The starting design was an 87-residue minibinder that lay with its fourth strand paired against a strand of its target, a Tll0287-like domain-containing protein from Marinobacter. All structures here were predicted, and all binding outcomes were computed from them rather than measured.

Target sequence: MAKTIITTAALFSILSMPAMAQSPAQPTEELVTEARSMVKAFSGSLKEALQAAIKEGGLTNGIGVCNTVAPEIAANNSNDEWTISRTSLRVRNPDNAPTDWQAMQLHAMDKQPVKNGKPVEVWQVSEASGQPAFRYMSAIPTQKLCLGCHGKSIDREVKAKLSELYPEDEATGFSEGDLRGAFVVTRQSPEP

Starting design: MLRVEVTAPKEELAARVREAVEEAERRGEPELVIEFRDRNDPFSLYMPALRLIARREPDGSLVVDIQGWYALPVDDPAFKEALRVLR

Backbone model:
């Protein structure tokens, strides 16, 4: 009986690896599609939480629940690679103050928050070090339903709750169609 | 640095990027900045449809920064062709 000799042949893959720069076009479309999906999921979760709170205890309960729940929803829709949040030129929650880049985009969006029936958006893909690989913003136009808390005529009870929870609130005096703020999606650059 | 501002129909975007790349190479400029405004979109009064920064690093690699607005959708053939020309 012949015994089998196991010969370990190291596979020498001599790889002449030219570093091919990838076209940003293909990943850009995929990144924007992901950002749009995240905005839809996040805004849907916020809407559901707000509607449930208003049904339970009116607008004042809605303000109280959103104060505690909205940051949790943002965290639950974010991960190590992707973050989603909100920002505005006129913040209710001061933690949502814009960066310089975000403020620049918000000022442009303020000229026309909606185009062809859709919120305007901006995106940036960068290969430069020291910047996010991808960032995205989508405008949030003021809806008629938002005017109870963000409008020009706010009930005394609602004002009292806002002053309690948001003493530095800047987010009133809006009309329908005004720029309330924007959703922000960022993807972190992979570490080398 | 070569800075180029273009206002044209979006279908011309790839040709204008090619022209700018060739000029940057002719001048020996390592950095190219293109701001493209879609002549057929009034939103271009507020922001360019596309802002592209491309830099050739000393090791020969290309570093690209691209910003786009709703007026030039990412799935538009003109946008895709322009990025192919760049690389």
């Amino acid at each position: 009986m012949a015994k089998t000799i196991i010969t370990t042949a190291a596979l020498f893959s001599i790889l002449s690896m030219p570093a091919m720069a990838q076209s940003p076009a293909q990943p850009t479309e995929e990144l924007v599609t992901e950002a749009r999906s995240m905005v839809k999921a996040f805004s849907g979760s916020l809407k559901e939480a707000l509607q449930a709170a208003i049904k339970e205890g009116g607008l004042t309960n809605g303000i109280g629940v959103c104060n505690t729940v909205a940051p949790e929803i943002a965290a639950n829709n974010s991960n190590d690679e992707w973050t989603i949040s909100r920002t505005s030129l006129r913040v209710r929650n001061p933690d949502n103050a814009p960066t310089d880049w975000q403020a620049m985009q918000l000022h442009a969006m303020d000229k026309q928050p909606v185009k062809n029936g859709k919120p305007v958006e901006v995106w940036q893909v960068s290969e430069a070090s020291g910047q996010p690989a991808f960032r995205y913003m989508s405008a949030i136009p003021t809806q008629k339903l938002c005017l109870g808390c963000h409008g020009k005529s706010i009930d005394r009870e609602v004002k009292a709750k806002l002053s309690e929870l948001y003493p530095e609130d800047e987010a009133t005096g809006f009309s329908e169609g005004d720029l309330r703020g924007a959703f922000v999606v960022t993807r972190q650059s992979p570490e080398p | 640095m070569l800075r180029v501002e273009v206002t044209a129909p979006k279908e011309e975007l790839a040709a204008r990027v090619r022209e700018a790349v060739e000029e940057a190479e002719r001048r020996g400029e390592p950095e190219l900045v293109i701001e493209f405004r879609d002549r057929n979109d009034p939103f271009s009064l507020y922001m360019p449809a596309l802002r592209l920064i491309a830099r050739r690093e000393p090791d020969g690699s290309l570093v690209v920064d691209i910003q786009g607005w709703y007026a030039l959708p990412v799935d538009d053939p003109a946008f895709k062709e322009a990025l192919r020309v760049l690389r």

Binder residues V64, I66, G68 and Y70 made backbone hydrogen bonds to target E127, V125, W123 and E121, respectively. On one side of this pairing, binder I66, V74 and F79 gathered around target W123. On the other, binder F43, Y46 and W69 leaned against the target stretch from Q105 to K115. Salt bridges joined binder D41, K80 and R87 to target K115, E29 and E127.

The first variant, F79->R, was predicted to make recognition of the target deteriorate sharply. From the binder's third helix, the phenylalanine had rested on target T28 and W123, whereas the arginine variant could not be placed reliably. A charge was probably hard to accommodate in that largely nonpolar cluster, and the start remained the working design.

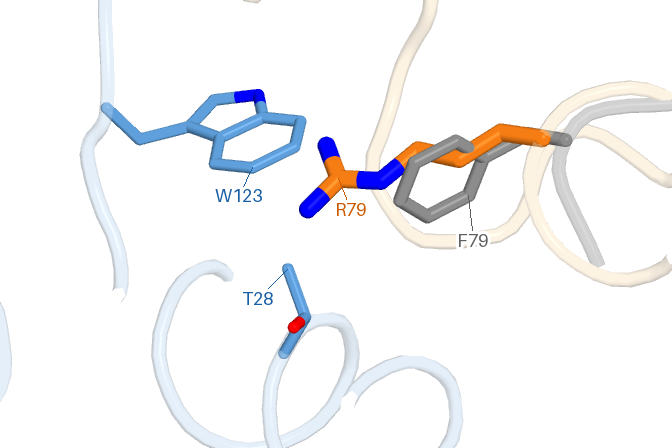
F79->R laid onto the earlier pose beside target T28 and W123, with the old side chain gray, the new one orange and target residues blue. Dashes in these pictures mark polar contacts in a single prediction; some don't hold up in repeat predictions, and the text doesn't count them.

Carrying I34->V + L62->P + V74->D, the binder formed a far weaker predicted interaction than the working design. Binder I34 had made no lasting contact and L62 only grazed target E127, but the loop residue V74 had sat against target E29, V32 and W123. No dependable pose emerged. Aspartate beside E29 could be repelled, and proline could disrupt the pairing strand, but their effects were not separated.

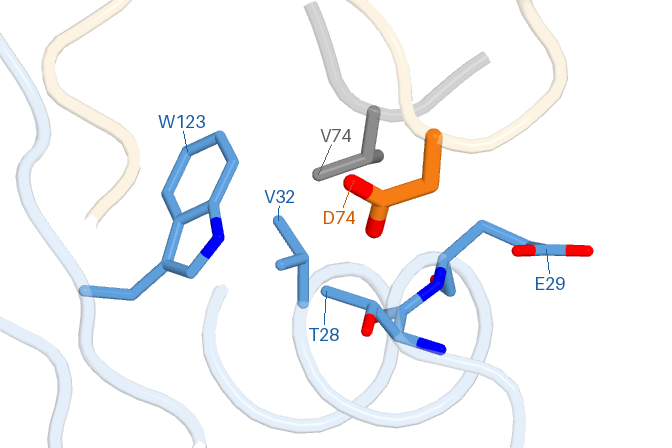
V74->D with target T28, E29, V32 and W123.

With E81->K in place, the binder was modelled to bind much more loosely. This third-helix position had no persistent contact with the target, and the variant's placement was uncertain, so the contacts did not explain the loss.

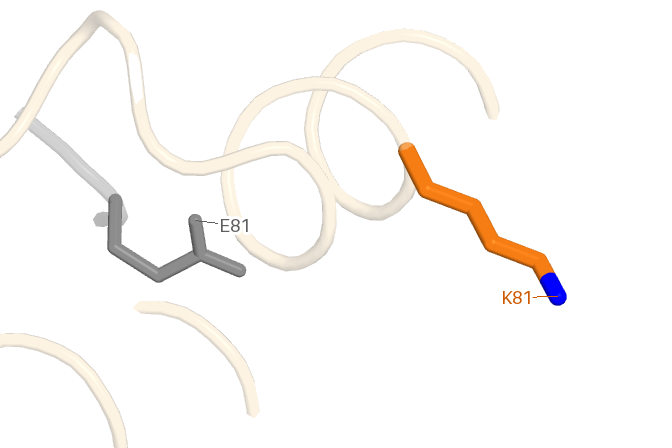
E81->K laid onto the earlier pose, with no target residue near enough to draw.

Predicted recognition fell steeply on making M47->E. The methionine, in a binder loop, had only brushed target Q105 and A108, and the glutamate variant gave no trustworthy arrangement. Perhaps a carboxylate was costly to shield from water so near the target helix.

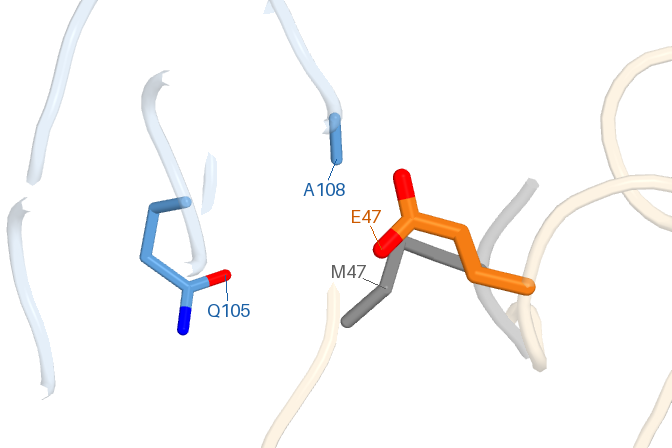
M47->E laid onto the earlier pose beside target Q105 and A108.

The I66->H variant formed a computed interaction that roughly matched that of the working design. Histidine kept the backbone bond to target V125, exchanging isoleucine's packing on W123 for contact with V125 and a hydrogen bond to T28. Meanwhile, binder F79 came away from target W123, and binder D65 lost its bond to Q124. Gains and losses may have cancelled, and isoleucine stayed.

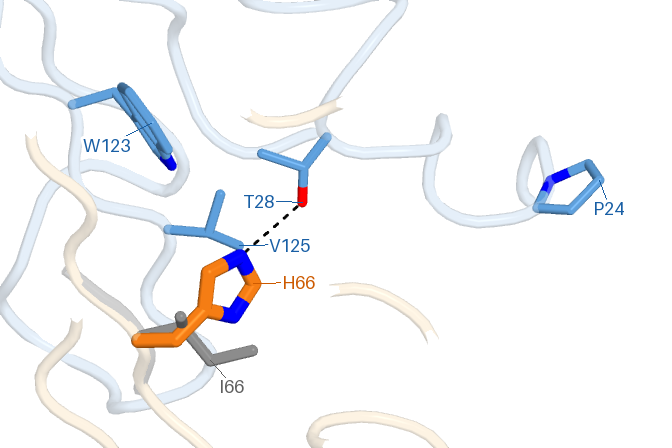
I66->H among target P24, T28, W123 and V125.

Once G68->Q was introduced, the binder was expected to bind about as before. Glutamine preserved the strand's backbone bond to target W123 and added side-chain packing there, but the pose shifted and binder F79 left target T28. The extra bulk seemed to be tolerated through that adjustment, and the change was not kept.

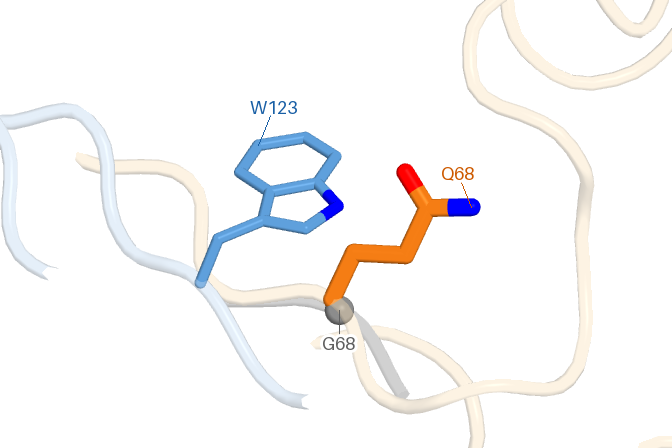
G68->Q next to target W123.

Making W69->N improved predicted recognition greatly. The tryptophan had reached from the pairing strand to target Q105, A108 and V122, while asparagine touched only V122. Binder Y46 now settled against target A108 and binder M47 against V122, although binder Y70 lost its packing on E121. The large indole may have been holding its neighbours off the target. This variant became the working design.

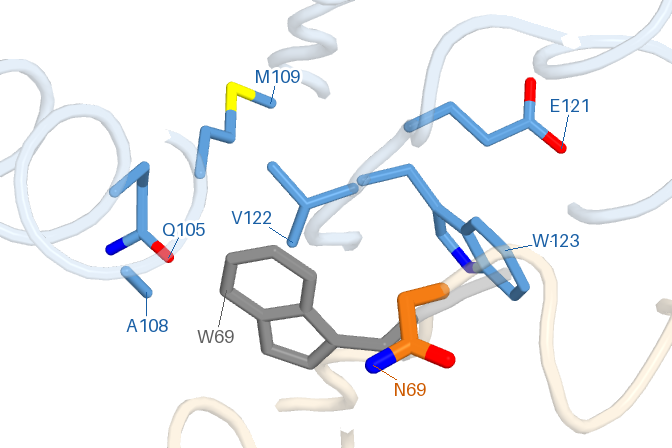
W69->N with target Q105, A108, M109 and E121 through W123.

With L62->R added, the binder formed a stronger predicted interaction than the working design. Both side chains, early in the fourth strand, made only glancing contact with target E127. A positive charge near that glutamate plausibly helped, though no salt bridge was evident at this stage. The arginine was carried forward.

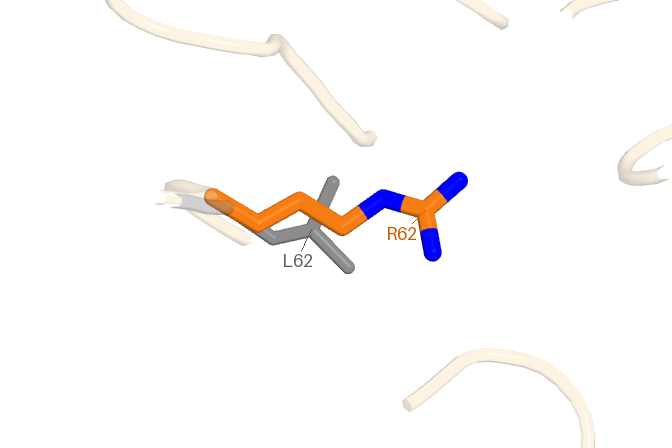
L62->R, with no target residue close enough to be shown.

After I66->L, the binder was computed to hold the target more loosely. Leucine, like isoleucine, lay against target W123 and made the backbone bond to V125, so the contacts offered no explanation. The working design kept isoleucine.

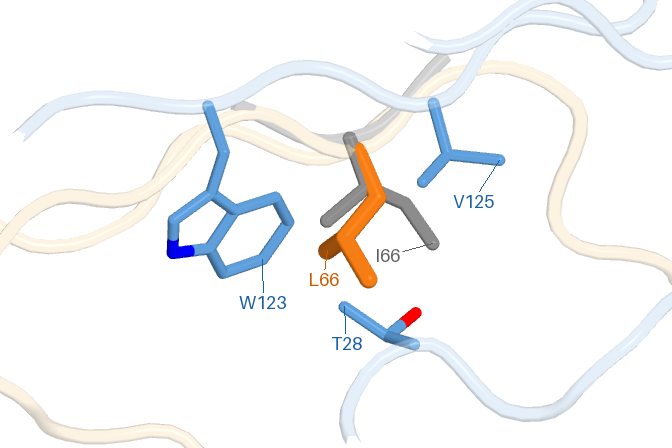
I66->L beside target T28, W123 and V125.

D65->S left predicted recognition essentially unaltered. Aspartate on the pairing strand had hydrogen-bonded to target Q124 and S126, and serine retained the S126 bond. The binder shifted, bringing its F43 onto target M109 while its F79 left T28 and its K80 lost the salt bridge to E29. A small neutral polar group apparently sufficed, but the change was not retained.

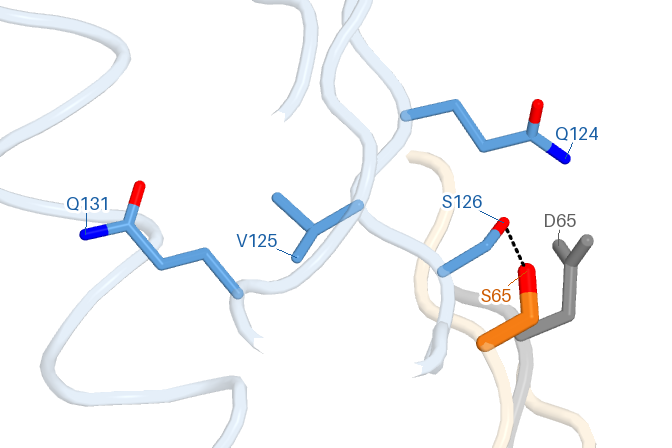
D65->S with target Q124, V125, S126 and Q131.

Bearing D41->L + F79->W + R87->S, the binder made a far weaker modelled interaction than the working design. Binder D41 had paired with target K115 and binder F79 had lain against T28 and W123, while R87 by then had no stable partner. The variant could not be positioned with confidence. Losing the salt bridge or crowding the cluster with a larger ring could each have contributed.

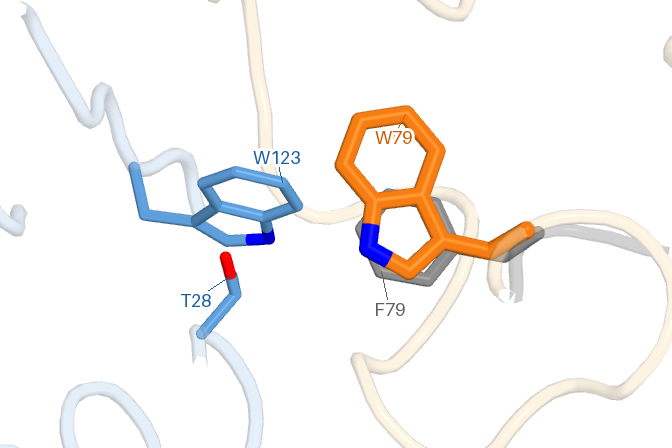
F79->W laid onto the earlier pose near target T28 and W123.

Once S61->Y + I66->L + Y70->S went in, the binder was predicted to bind more tightly. Position 61 had no regular target contact before or after. Leucine at 66 kept the contacts with target W123 and V125 and also reached T28. In the loop after the strand, serine at 70 gave up tyrosine's contacts with target Q112 and K115, kept those with V120 and E121, and added a hydrogen bond to the E121 backbone. Elsewhere, binder F43 gained target V120, binder M47 left V122, and binder D75 no longer sat close to the like-charged E29.

Since I66->L alone had been unfavorable, the short hydroxyl at 70 was an attractive explanation, but no variant isolated it. All three changes entered the working design.

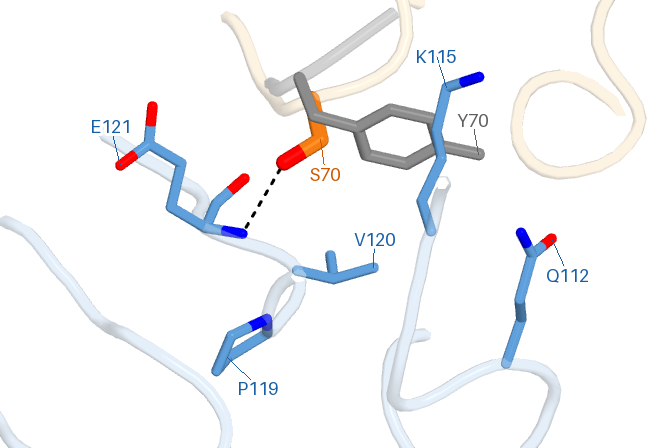
Y70->S with target Q112, K115, P119, V120 and E121.

R55->Q + D75->L + L86->K caused computed recognition to deteriorate severely. Glutamine in the binder's third strand lost arginine's salt bridge to target E127, and lysine at 86 lost leucine's faint contact with target Q22 through P24. Leucine at loop position 75 packed against target T28 and E29, where aspartate had scarcely reached E29, but binder L66 lost T28 and binder V74 lost E29. The missing salt bridge or the disturbed packing could have been responsible, and the set was dropped.

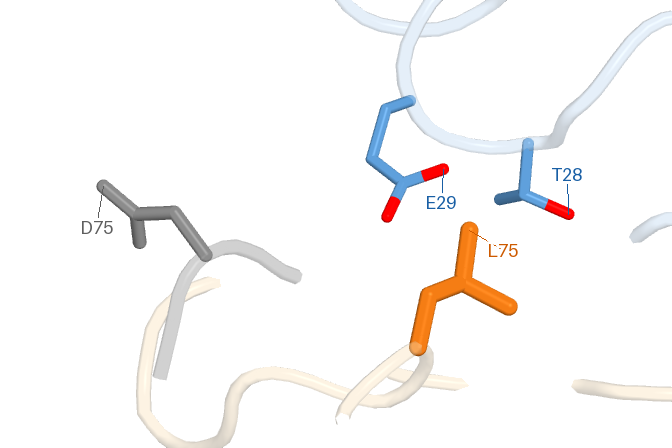
D75->L near target T28 and E29, with the old binder laid onto the new pose.

Carrying G68->Y, the binder had a much weaker predicted interaction than the working design. Glycine's backbone had bonded to target W123. Tyrosine's bonded to V125 instead, in a different pose, with its side chain against W123 and V125 and hydrogen-bonded to T28. Flexible glutamine had been tolerated here earlier, so the rigid ring probably could not fit without displacing the strand pairing.

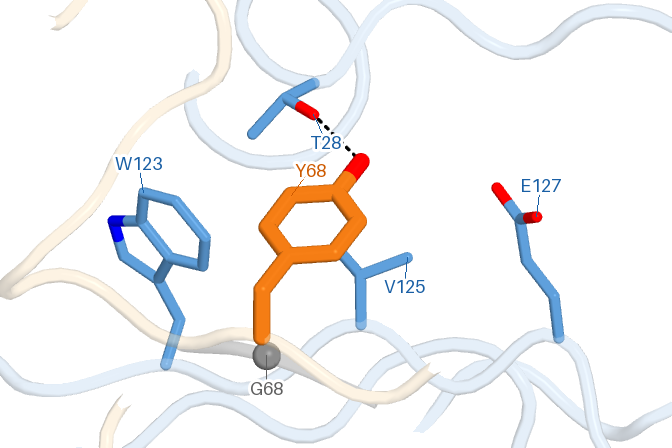
G68->Y with target T28, W123, V125 and E127, the old binder laid onto the new pose.

With F43->I, the binder was expected to hold the target much as before. From the second helix, isoleucine kept contact with target Q112 and V120 and traded A108 for K115. Binder M47 regained target V122, and binder S70 gained a backbone hydrogen bond to K115. Either hydrophobic shape seemed to serve on this surface, and phenylalanine stayed.

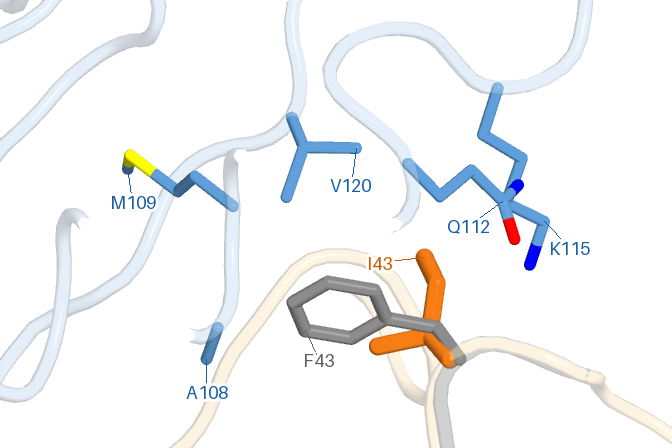
F43->I among target A108, M109, Q112, K115 and V120.

Under L66->M + R84->L + R87->A, predicted recognition continued about unchanged. Methionine kept leucine's contacts and added packing on target V125, while binder F79 lost T28. Position 84 skimmed target S23 with either side chain, and alanine at 87 rested on S23 where arginine had grazed Q22 and P24. These modest exchanges appeared to balance, and none was carried forward.

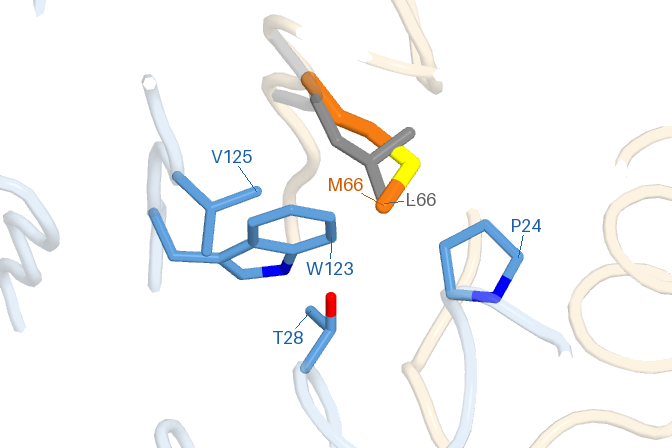
L66->M with target P24, T28, W123 and V125.

The best design overall carried S61->Y + L62->R + I66->L + W69->N + Y70->S. Its predicted binding was far better than that of the start, and its interface was modelled with confidence, with binder R55 and R62 both forming salt bridges to target E127.

Final design: MLRVEVTAPKEELAARVREAVEEAERRGEPELVIEFRDRNDPFSLYMPALRLIARREPDGYRVVDLQGNSALPVDDPAFKEALRVLR

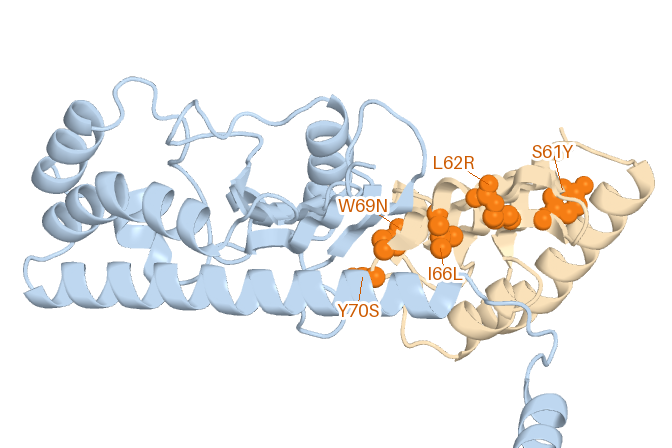
The final complex, with the target pale blue, the binder pale orange and side chains that differ from the start as orange spheres.

Taken together, the predictions favored a binder strand paired through positions 64, 66, 68 and 70 with target E127 to E121, with compact residues toward its end. That meant glycine at 68, asparagine rather than tryptophan at 69 and, less certainly, serine at 70. A small polar residue at 65 suited target S126. Around target W123 and T28, they favored valine at binder 74, phenylalanine at 79 and a medium-sized residue at 66, whose best identity seemed to depend on its neighbours. On the other flank, either phenylalanine or isoleucine served at binder 43, alongside Y46 and M47. The preferred design also placed arginines near target E127, an aspartate by K115 and a lysine by E29.

The predictions disfavored arginine at binder 79, glutamate at 47, tyrosine at 68 and, for unclear reasons, lysine at 81. Proline in the pairing strand, aspartate at 74, tryptophan at 79 and removal of the salt bridges at 41 or 55 were also suspect, though each was seen only in combination with other changes.